Researcher: The target is lysozyme from Sphingomonadales: MTDIRKPIFDAVRAAGKSGLFNDSAKITALDALLDDFGIPKSEPAVTDVTLKILLEIAKHEGIVPEAYKDSVGVWTWGIGVTNASGHQVYPRYKDNPQTLPYTLKVAVWLMRQKYLPPVLAAFEDCNLTENELGAALSFQYNTGGIARATWVKQVVAGQLAEARVSILNWNKPPEILGRRKAERDLFFDGKWAGDGKALVYGVAKPSYHPKGAVNTDITAAAREALKP

The starting nanobody, numbered sequentially like the target, is: QVQLQESGGGLVQAGGSLRLSCAASERLSSLRRVGWFRQAPGREREFLAQISLKTGSTYYAESVKDRTTISRDNAKNTVYLEMNNLNADDTGIYFCAARGPGIGLKGFRWQYWGQGTQVTVSS

Modelled complex:
Amino acid sequence: MTDIRKPIFDAVRAAGKSGLFNDSAKITALDALLDDFGIPKSEPAVTDVTLKILLEIAKHEGIVPEAYKDSVGVWTWGIGVTNASGHQVYPRYKDNPQTLPYTLKVAVWLMRQKYLPPVLAAFEDCNLTENELGAALSFQYNTGGIARATWVKQVVAGQLAEARVSILNWNKPPEILGRRKAERDLFFDGKWAGDGKALVYGVAKPSYHPKGAVNTDITAAAREALKP
Amino acid sequence: QVQLQESGGGLVQAGGSLRLSCAASERLSSLRRVGWFRQAPGREREFLAQISLKTGSTYYAESVKDRTTISRDNAKNTVYLEMNNLNADDTGIYFCAARGPGIGLKGFRWQYWGQGTQVTVSS
């Protein structure tokens, strides 16, 4: 971890009166001023799914705890899990709804196994904050395109103003643009869309299409899903 | 702190080539990326190329990608920019920049800059 504030404290110590920082109140006051200026102390890199990241993705995706057919007839469950994901959802969850904690636990598994590695690779040796990882993972979960995305290459090249615009080029179908803007705002501005709630669907029969979404507080289930 | 020094600039004929060097005061392994930029008088600084010092991955600005190569020599702590088929629009001050380990958006910004080397393309 890098102590970003050390050079600032060193400069104030050198310019200030002797023993200035022997008084812990002076340390607290300068830290508070630096907090107000938006100067971070030291932030750890985040390389795994956190509670905030899970809540963000679930907010954008919604949750179907019972197996359903997607628009092309593929059996799907949870947050976009299919048998091709490496977890049997059909026939296991047909007419067999699961609990939210279990459903989210499998979603976390899929995020870690399939979607997270390409995100980490696309940013190479540049470490991400929690909000940046959350936005990038949400983008990858929706698009699968992190490895080829121009906005990512621009971020890595330090072209941040250009990248902010380019992420919005991933706008098909048109209905996704709201999500893309939320991912832009999360990555570049730290603005989380997640509020601990997500749409939880039932399944219509005999069509097996999703129905009857209920906006549900999933925070406790998500916290349980992240336990080892 | 890391010091960067460009060399290899000067007068070049149109249609010719240039090879710029960026010597670092520390081992390249202590850095994460090196990039090249240029600036014509009265214009904004323009990104040209970068190389990851961990992986060797390169990225080029679209306007120059077909005639530009960035490379490194770890033994000499030096990164090179080669550009072919020069024209008058390539005249300007060329800068190398580097960044070390970092987290978040601050880690994507270029932290260390050379003083620049003038390249002038004559007809």

Modeller: Every structure and outcome here is computed, and none rests on a binding measurement.

Researcher: The first trial changes the binder's arginine 32 to histidine, in CDR1. What happens?

Modeller: Predicted binding is essentially unchanged, so the starting design remains the incumbent. Either side chain only grazes target Asp125. Binder Thr55 loses its hydrogen bond to target Glu124, at no apparent cost.

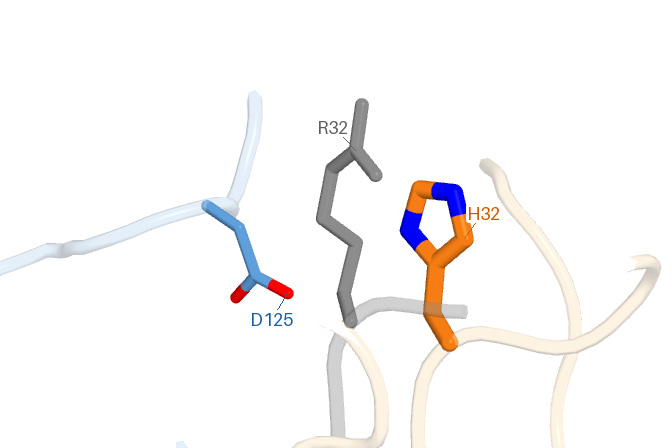
Arginine 32 to histidine beside target Asp125, with the old side chain gray, the new one orange and target residues blue. These views use one predicted model apiece and draw its polar contacts as dashes; the text follows the consensus of the predictions, so the two can differ.

Researcher: And isoleucine 103 to valine, in CDR3?

Modeller: That is computed to be neutral and is not kept. The smaller side chain still rests against target Ala45 and Asn127, trading Pro44 for Thr129.

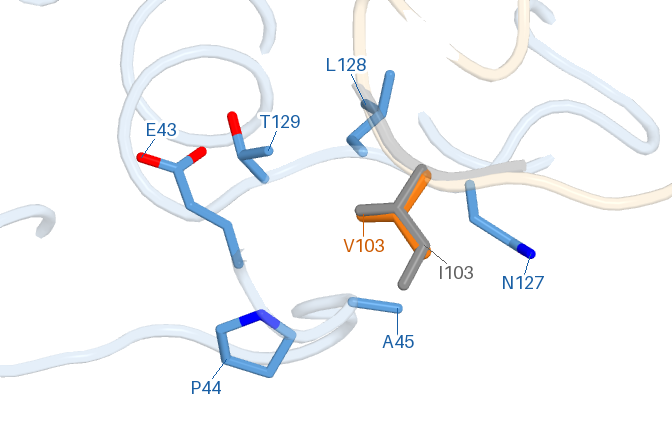
Isoleucine 103 to valine near target Pro44, Ala45, Asn127 and Thr129.

Researcher: What about phenylalanine 108 to tyrosine, also in CDR3?

Modeller: The modelled interaction gets much stronger, making this the incumbent. Phenylalanine lies against target Phe123, Cys126, Leu128, Val155 and Leu160. Tyrosine touches target Cys126, Val155 and Val156 and hydrogen-bonds to the backbone of Glu124 and Cys126. The site seems to suit a ring with a polar tip. Binder Arg99 also gains a salt bridge to target Asp125, and binder Gly102 a backbone hydrogen bond with target Asn127.

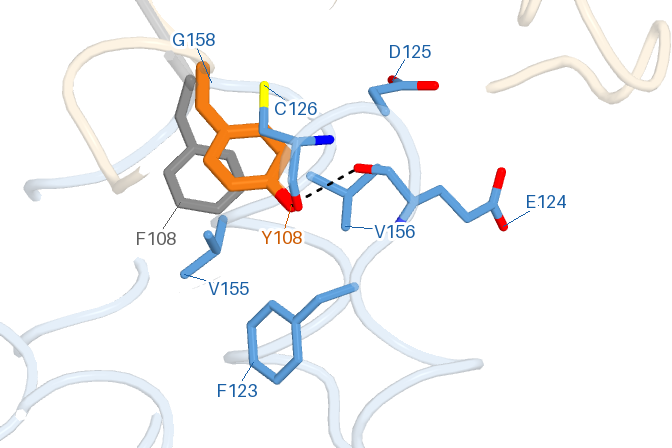
Phenylalanine 108 to tyrosine among target Glu124, Cys126, Val155 and Val156.

Researcher: How does arginine 33 to tyrosine, in CDR1, fare with isoleucine 103 to threonine?

Modeller: The pair is predicted to weaken binding greatly and is dropped. In the incumbent, Arg33 forms salt bridges with target Glu124 and Asp125; tyrosine instead leans on target Cys126 and Val156. Position 103 swaps contact with target Ala45 for a hydrogen bond to Ser42. The binder shifts, and its Tyr108 loses both bonds to the target backbone.

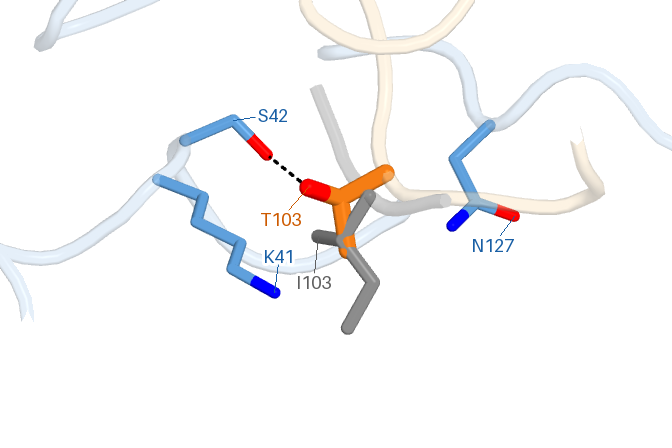
Isoleucine 103 to threonine near target Lys41, Ser42 and Asn127, with the old binder laid onto the new pose.

Researcher: And arginine 33 to tyrosine alone?

Modeller: It is computed to be highly unfavorable, so the incumbent stands. No reliable bound arrangement emerges, leaving the loss of Arg33's salt bridges as only a plausible cause.

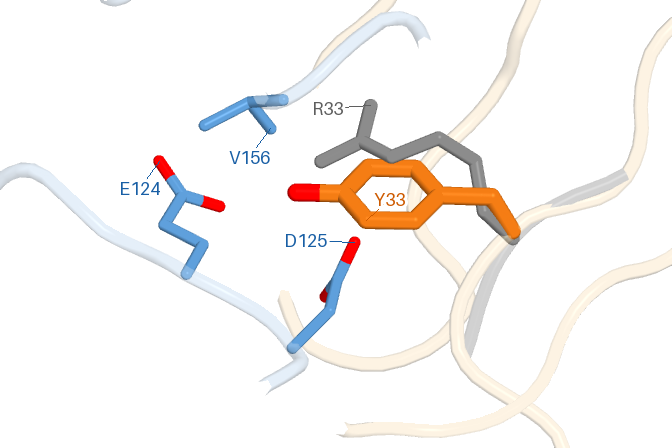
Arginine 33 to tyrosine near target Glu124, Asp125 and Val156, with the variant laid onto the earlier pose.

Researcher: Suppose arginine 33 to tyrosine comes with threonine 55 to serine in CDR2 and tryptophan 110 to methionine in CDR3?

Modeller: Together they are predicted to strengthen binding, and all three carry forward. Tyr33 replaces the salt bridges with hydrogen bonds to target Glu124 and the Asp125 backbone, while binder Arg32 takes over from Arg99 in pairing with Asp125. Position 55 only brushes target Glu124 either way, and position 110 loses a marginal contact with target Ala157. Tyrosine's effect evidently depends on the accompanying edits, though their contacts don't explain why.

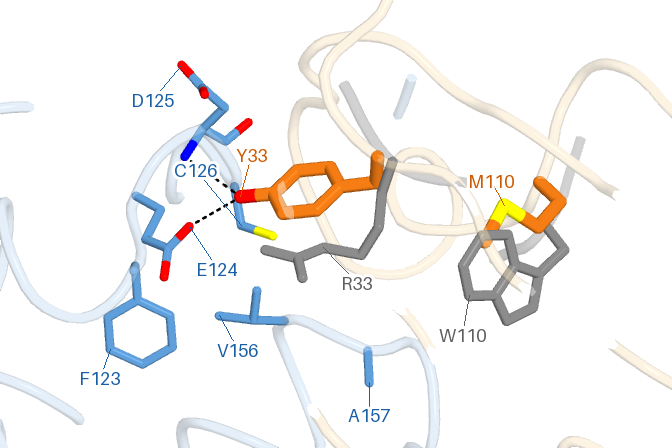
Arginine 33 to tyrosine and tryptophan 110 to methionine, with target Glu124, Asp125, Val156 and Ala157.

Researcher: What of isoleucine 103 to leucine, glycine 104 to lysine and tyrosine 108 to histidine, all in CDR3?

Modeller: The modelled interaction gets far weaker, and none is kept. The binder repositions: Leu103 takes over Gly104's backbone bond with target Asn127, and Lys104 meets target Ser42. The incumbent's Tyr108 bonds to target Glu132 and the Asn127 backbone, whereas histidine turns to the Val156 backbone. The loop's fit appears disturbed, but no single edit can be blamed.

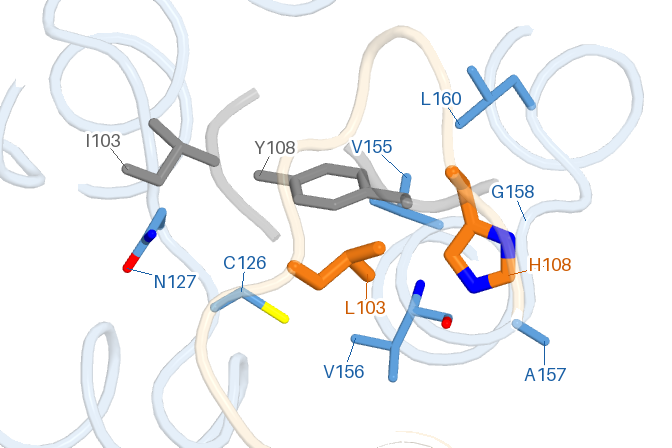
Tyrosine 108 to histidine and isoleucine 103 to leucine, with target Cys126, Asn127, Val156 and Gly158.

Researcher: What happens with tyrosine 33 to arginine plus isoleucine 103 to threonine?

Modeller: This is computed to be favorable and becomes the incumbent. Arg33 replaces tyrosine's hydrogen bonds with salt bridges to target Glu124 and Asp125, and binder Ser52 gains a hydrogen bond to that aspartate. Thr103 touches target Ala45 and Asn127 as isoleucine does. Restored charge pairing is a likely contributor, although the trial does not separate the edits.

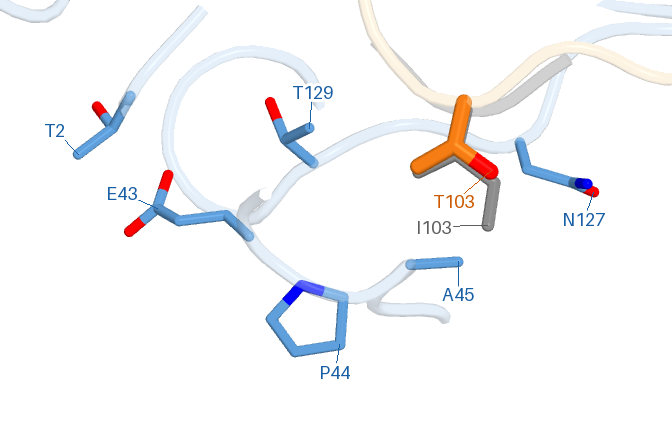
Isoleucine 103 to threonine near target Ala45, Asn127 and Thr129.

Researcher: And serine 52 to asparagine in CDR2, with leucine 105 to methionine in CDR3?

Modeller: They are predicted to weaken binding sharply and are discarded. Position 52 switches its hydrogen bond from target Asp125 to Glu124, while binder Ser55 and Ser57 lose theirs to that glutamate. Methionine keeps leucine's contacts with target Leu160, Phe187 and Phe188, but no longer packs against Glu132. Either the rearranged hydrogen bonds or the altered packing could be responsible.

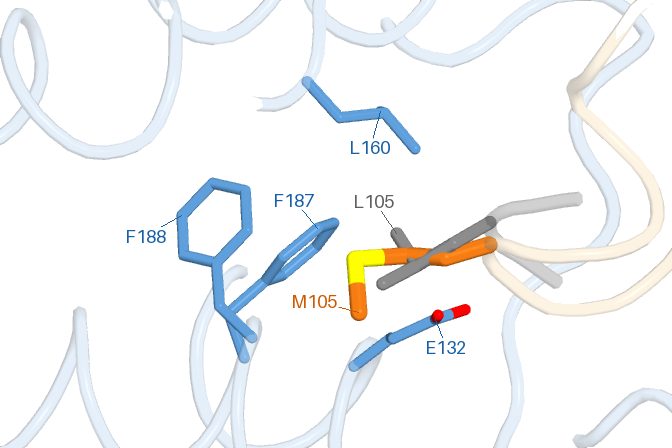
Leucine 105 to methionine among target Glu132, Leu160, Phe187 and Phe188.

Researcher: How does tyrosine 108 to histidine do by itself?

Modeller: The modelled interaction gets weaker, so tyrosine stays. Histidine still touches target Cys126 and Val155 and bonds to Glu132, but both it and binder Gly102 lose their bonds to the target's Asn127 backbone. The shorter side chain probably cannot serve both polar partners.

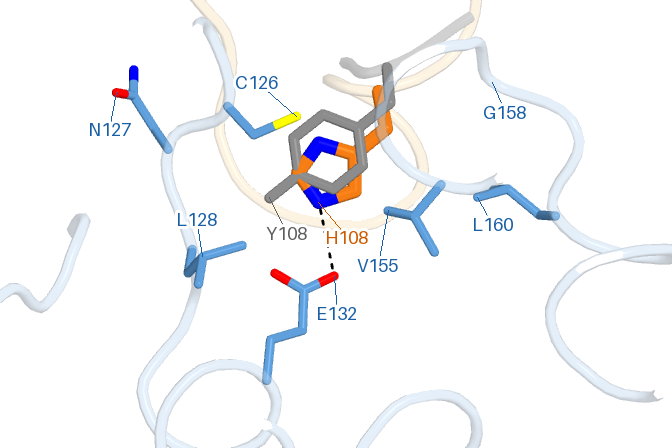
Tyrosine 108 to histidine with target Cys126, Asn127, Glu132 and Val155.

Researcher: What about arginine 32 to methionine, arginine 33 to serine and leucine 105 to isoleucine?

Modeller: That set is computed to be very unfavorable, and the incumbent holds. Met32 and Ile105 keep their predecessors' contacts, but Ser33 has no stable partner in place of target Glu124 and Asp125, and the binder moves. Removing two positive charges beside this acidic pair is a reasonable suspect.

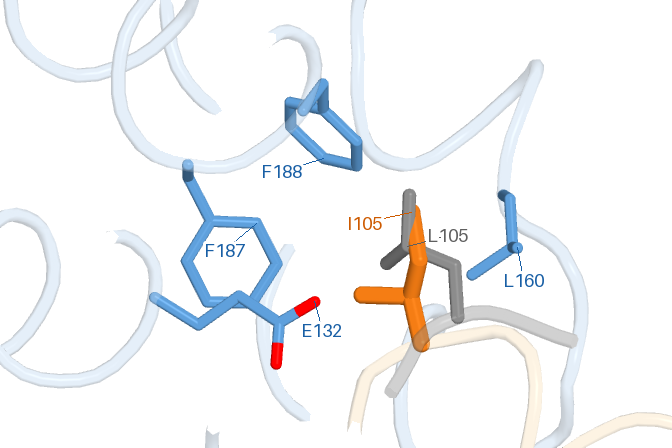
Leucine 105 to isoleucine among target Glu132, Leu160, Phe187 and Phe188.

Researcher: And arginine 33 to lysine?

Modeller: Lysine is predicted to weaken binding greatly and is rejected. The variant has no dependable placement on the target. Charge alone seems insufficient; arginine's broad guanidinium group may be better at spanning target Glu124 and Asp125.

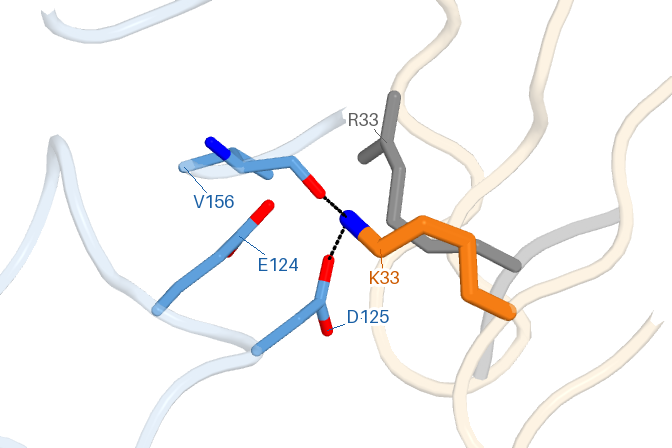
Arginine 33 to lysine beside target Glu124, Asp125 and Val156.

Researcher: What does glycine 102 to tyrosine do in CDR3?

Modeller: The modelled interaction gets much weaker, so glycine remains. Tyrosine retains the backbone bond with target Asn127 and adds contact with Cys126, but the binder shifts and its Arg33 loses target Glu124 and Val156. There may be no room for a ring in the incumbent's arrangement.

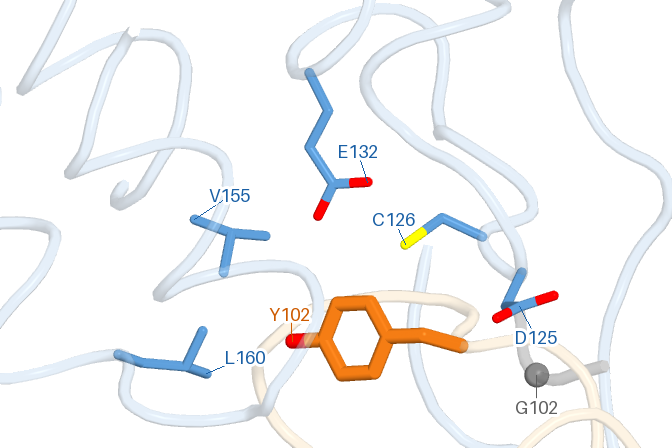
Glycine 102 to tyrosine near target Asp125 and Cys126, with the old binder laid onto the new pose.

Researcher: How about glutamine 50 to tryptophan and serine 52 to tyrosine in CDR2, with proline 101 to asparagine in CDR3?

Modeller: The combination is computed to be strongly unfavorable and is set aside. No trustworthy complex emerges. In the incumbent, Gln50 bonds to the target's Ala157 backbone, Ser52 bonds to target Asp125, and Pro101 just skims target Asn127. Two bulky rings might crowd the interface, or losing proline might loosen the loop.

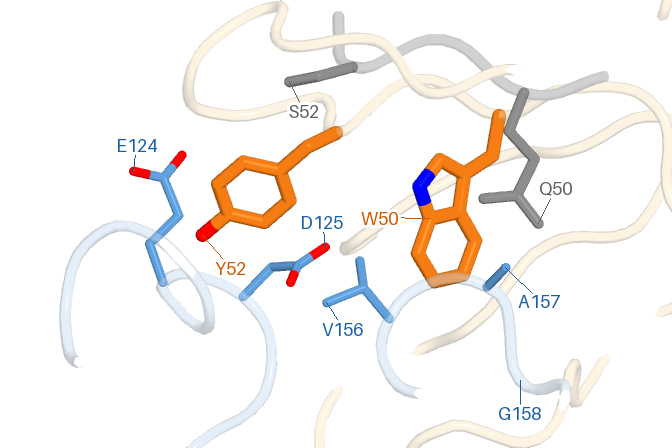
Glutamine 50 to tryptophan and serine 52 to tyrosine, near target Glu124, Asp125 and Ala157.

Researcher: And serine 55 to glutamine?

Modeller: Predicted binding holds about level, and serine stays. A hydrogen bond to target Glu124 becomes a simple contact, suggesting that this bond alone matters little.

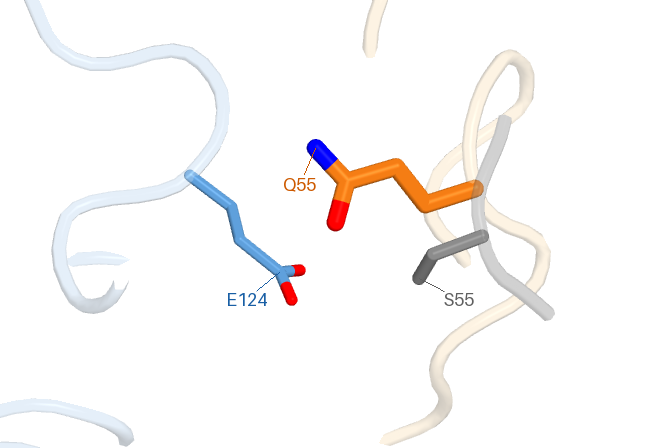
Serine 55 to glutamine beside target Glu124.

Researcher: What comes of glutamine 50 to valine, threonine 103 to histidine and tyrosine 108 to methionine?

Modeller: They are predicted to weaken binding severely and are not adopted. His103 gains hydrogen bonds to target Glu43 and Pro44, but Val50 loses the bond to target Ala157, and Met108 those to target Asn127 and Glu132. Binder Arg33 also loses its salt bridge to target Glu124. The added contacts apparently cannot offset these losses.

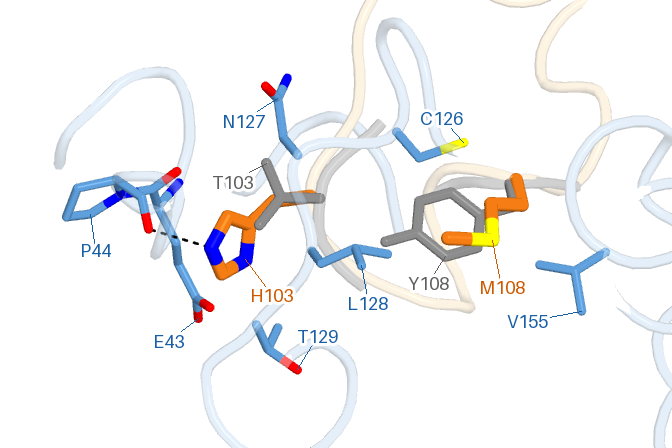
Threonine 103 to histidine and tyrosine 108 to methionine near target Glu43, Pro44, Cys126 and Val155, with the old binder laid onto the new pose.

Researcher: Which design is best overall?

Modeller: The incumbent from the eighth trial, predicted to bind far more strongly than the start. It carries threonine 55 to serine, isoleucine 103 to threonine, phenylalanine 108 to tyrosine and tryptophan 110 to methionine: QVQLQESGGGLVQAGGSLRLSCAASERLSSLRRVGWFRQAPGREREFLAQISLKSGSTYYAESVKDRTTISRDNAKNTVYLEMNNLNADDTGIYFCAARGPGTGLKGYRMQYWGQGTQVTVSS

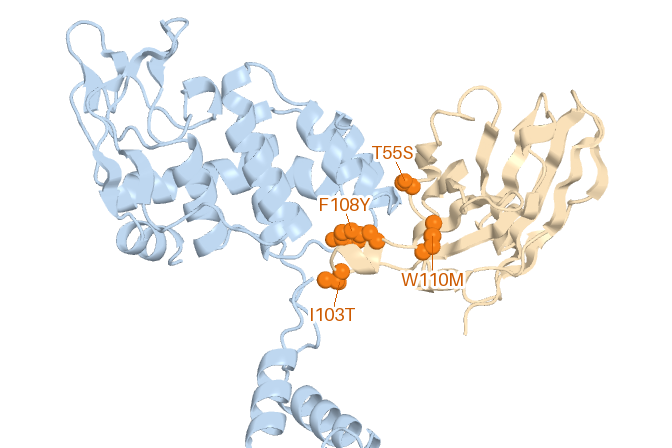
The whole final complex, with the target pale blue, the binder pale orange and side chains that differ from the start as orange spheres.

Researcher: What does this target want from a binder?

Modeller: The predictions most clearly favor tyrosine at binder position 108, packing against target Cys126 and Val155 while hydrogen-bonding nearby. They favor arginine at 33 facing target Glu124 and Asp125, supported by small polar CDR2 residues. The best design also keeps Gly102 and Gly104 paired with the target's Asn127 backbone, Gln50 bonded to target Ala157, and Leu105 against the target's hydrophobic Leu160, Phe187 and Phe188, though 50, 104 and 105 are never edited alone. Binder positions 32, 55 and 103 tolerate the single edits tried. The predictions argue against lysine at 33, tyrosine there without accompanying edits at 55 and 110, a bulky ring at 102, and giving up Tyr108's hydrogen bonds.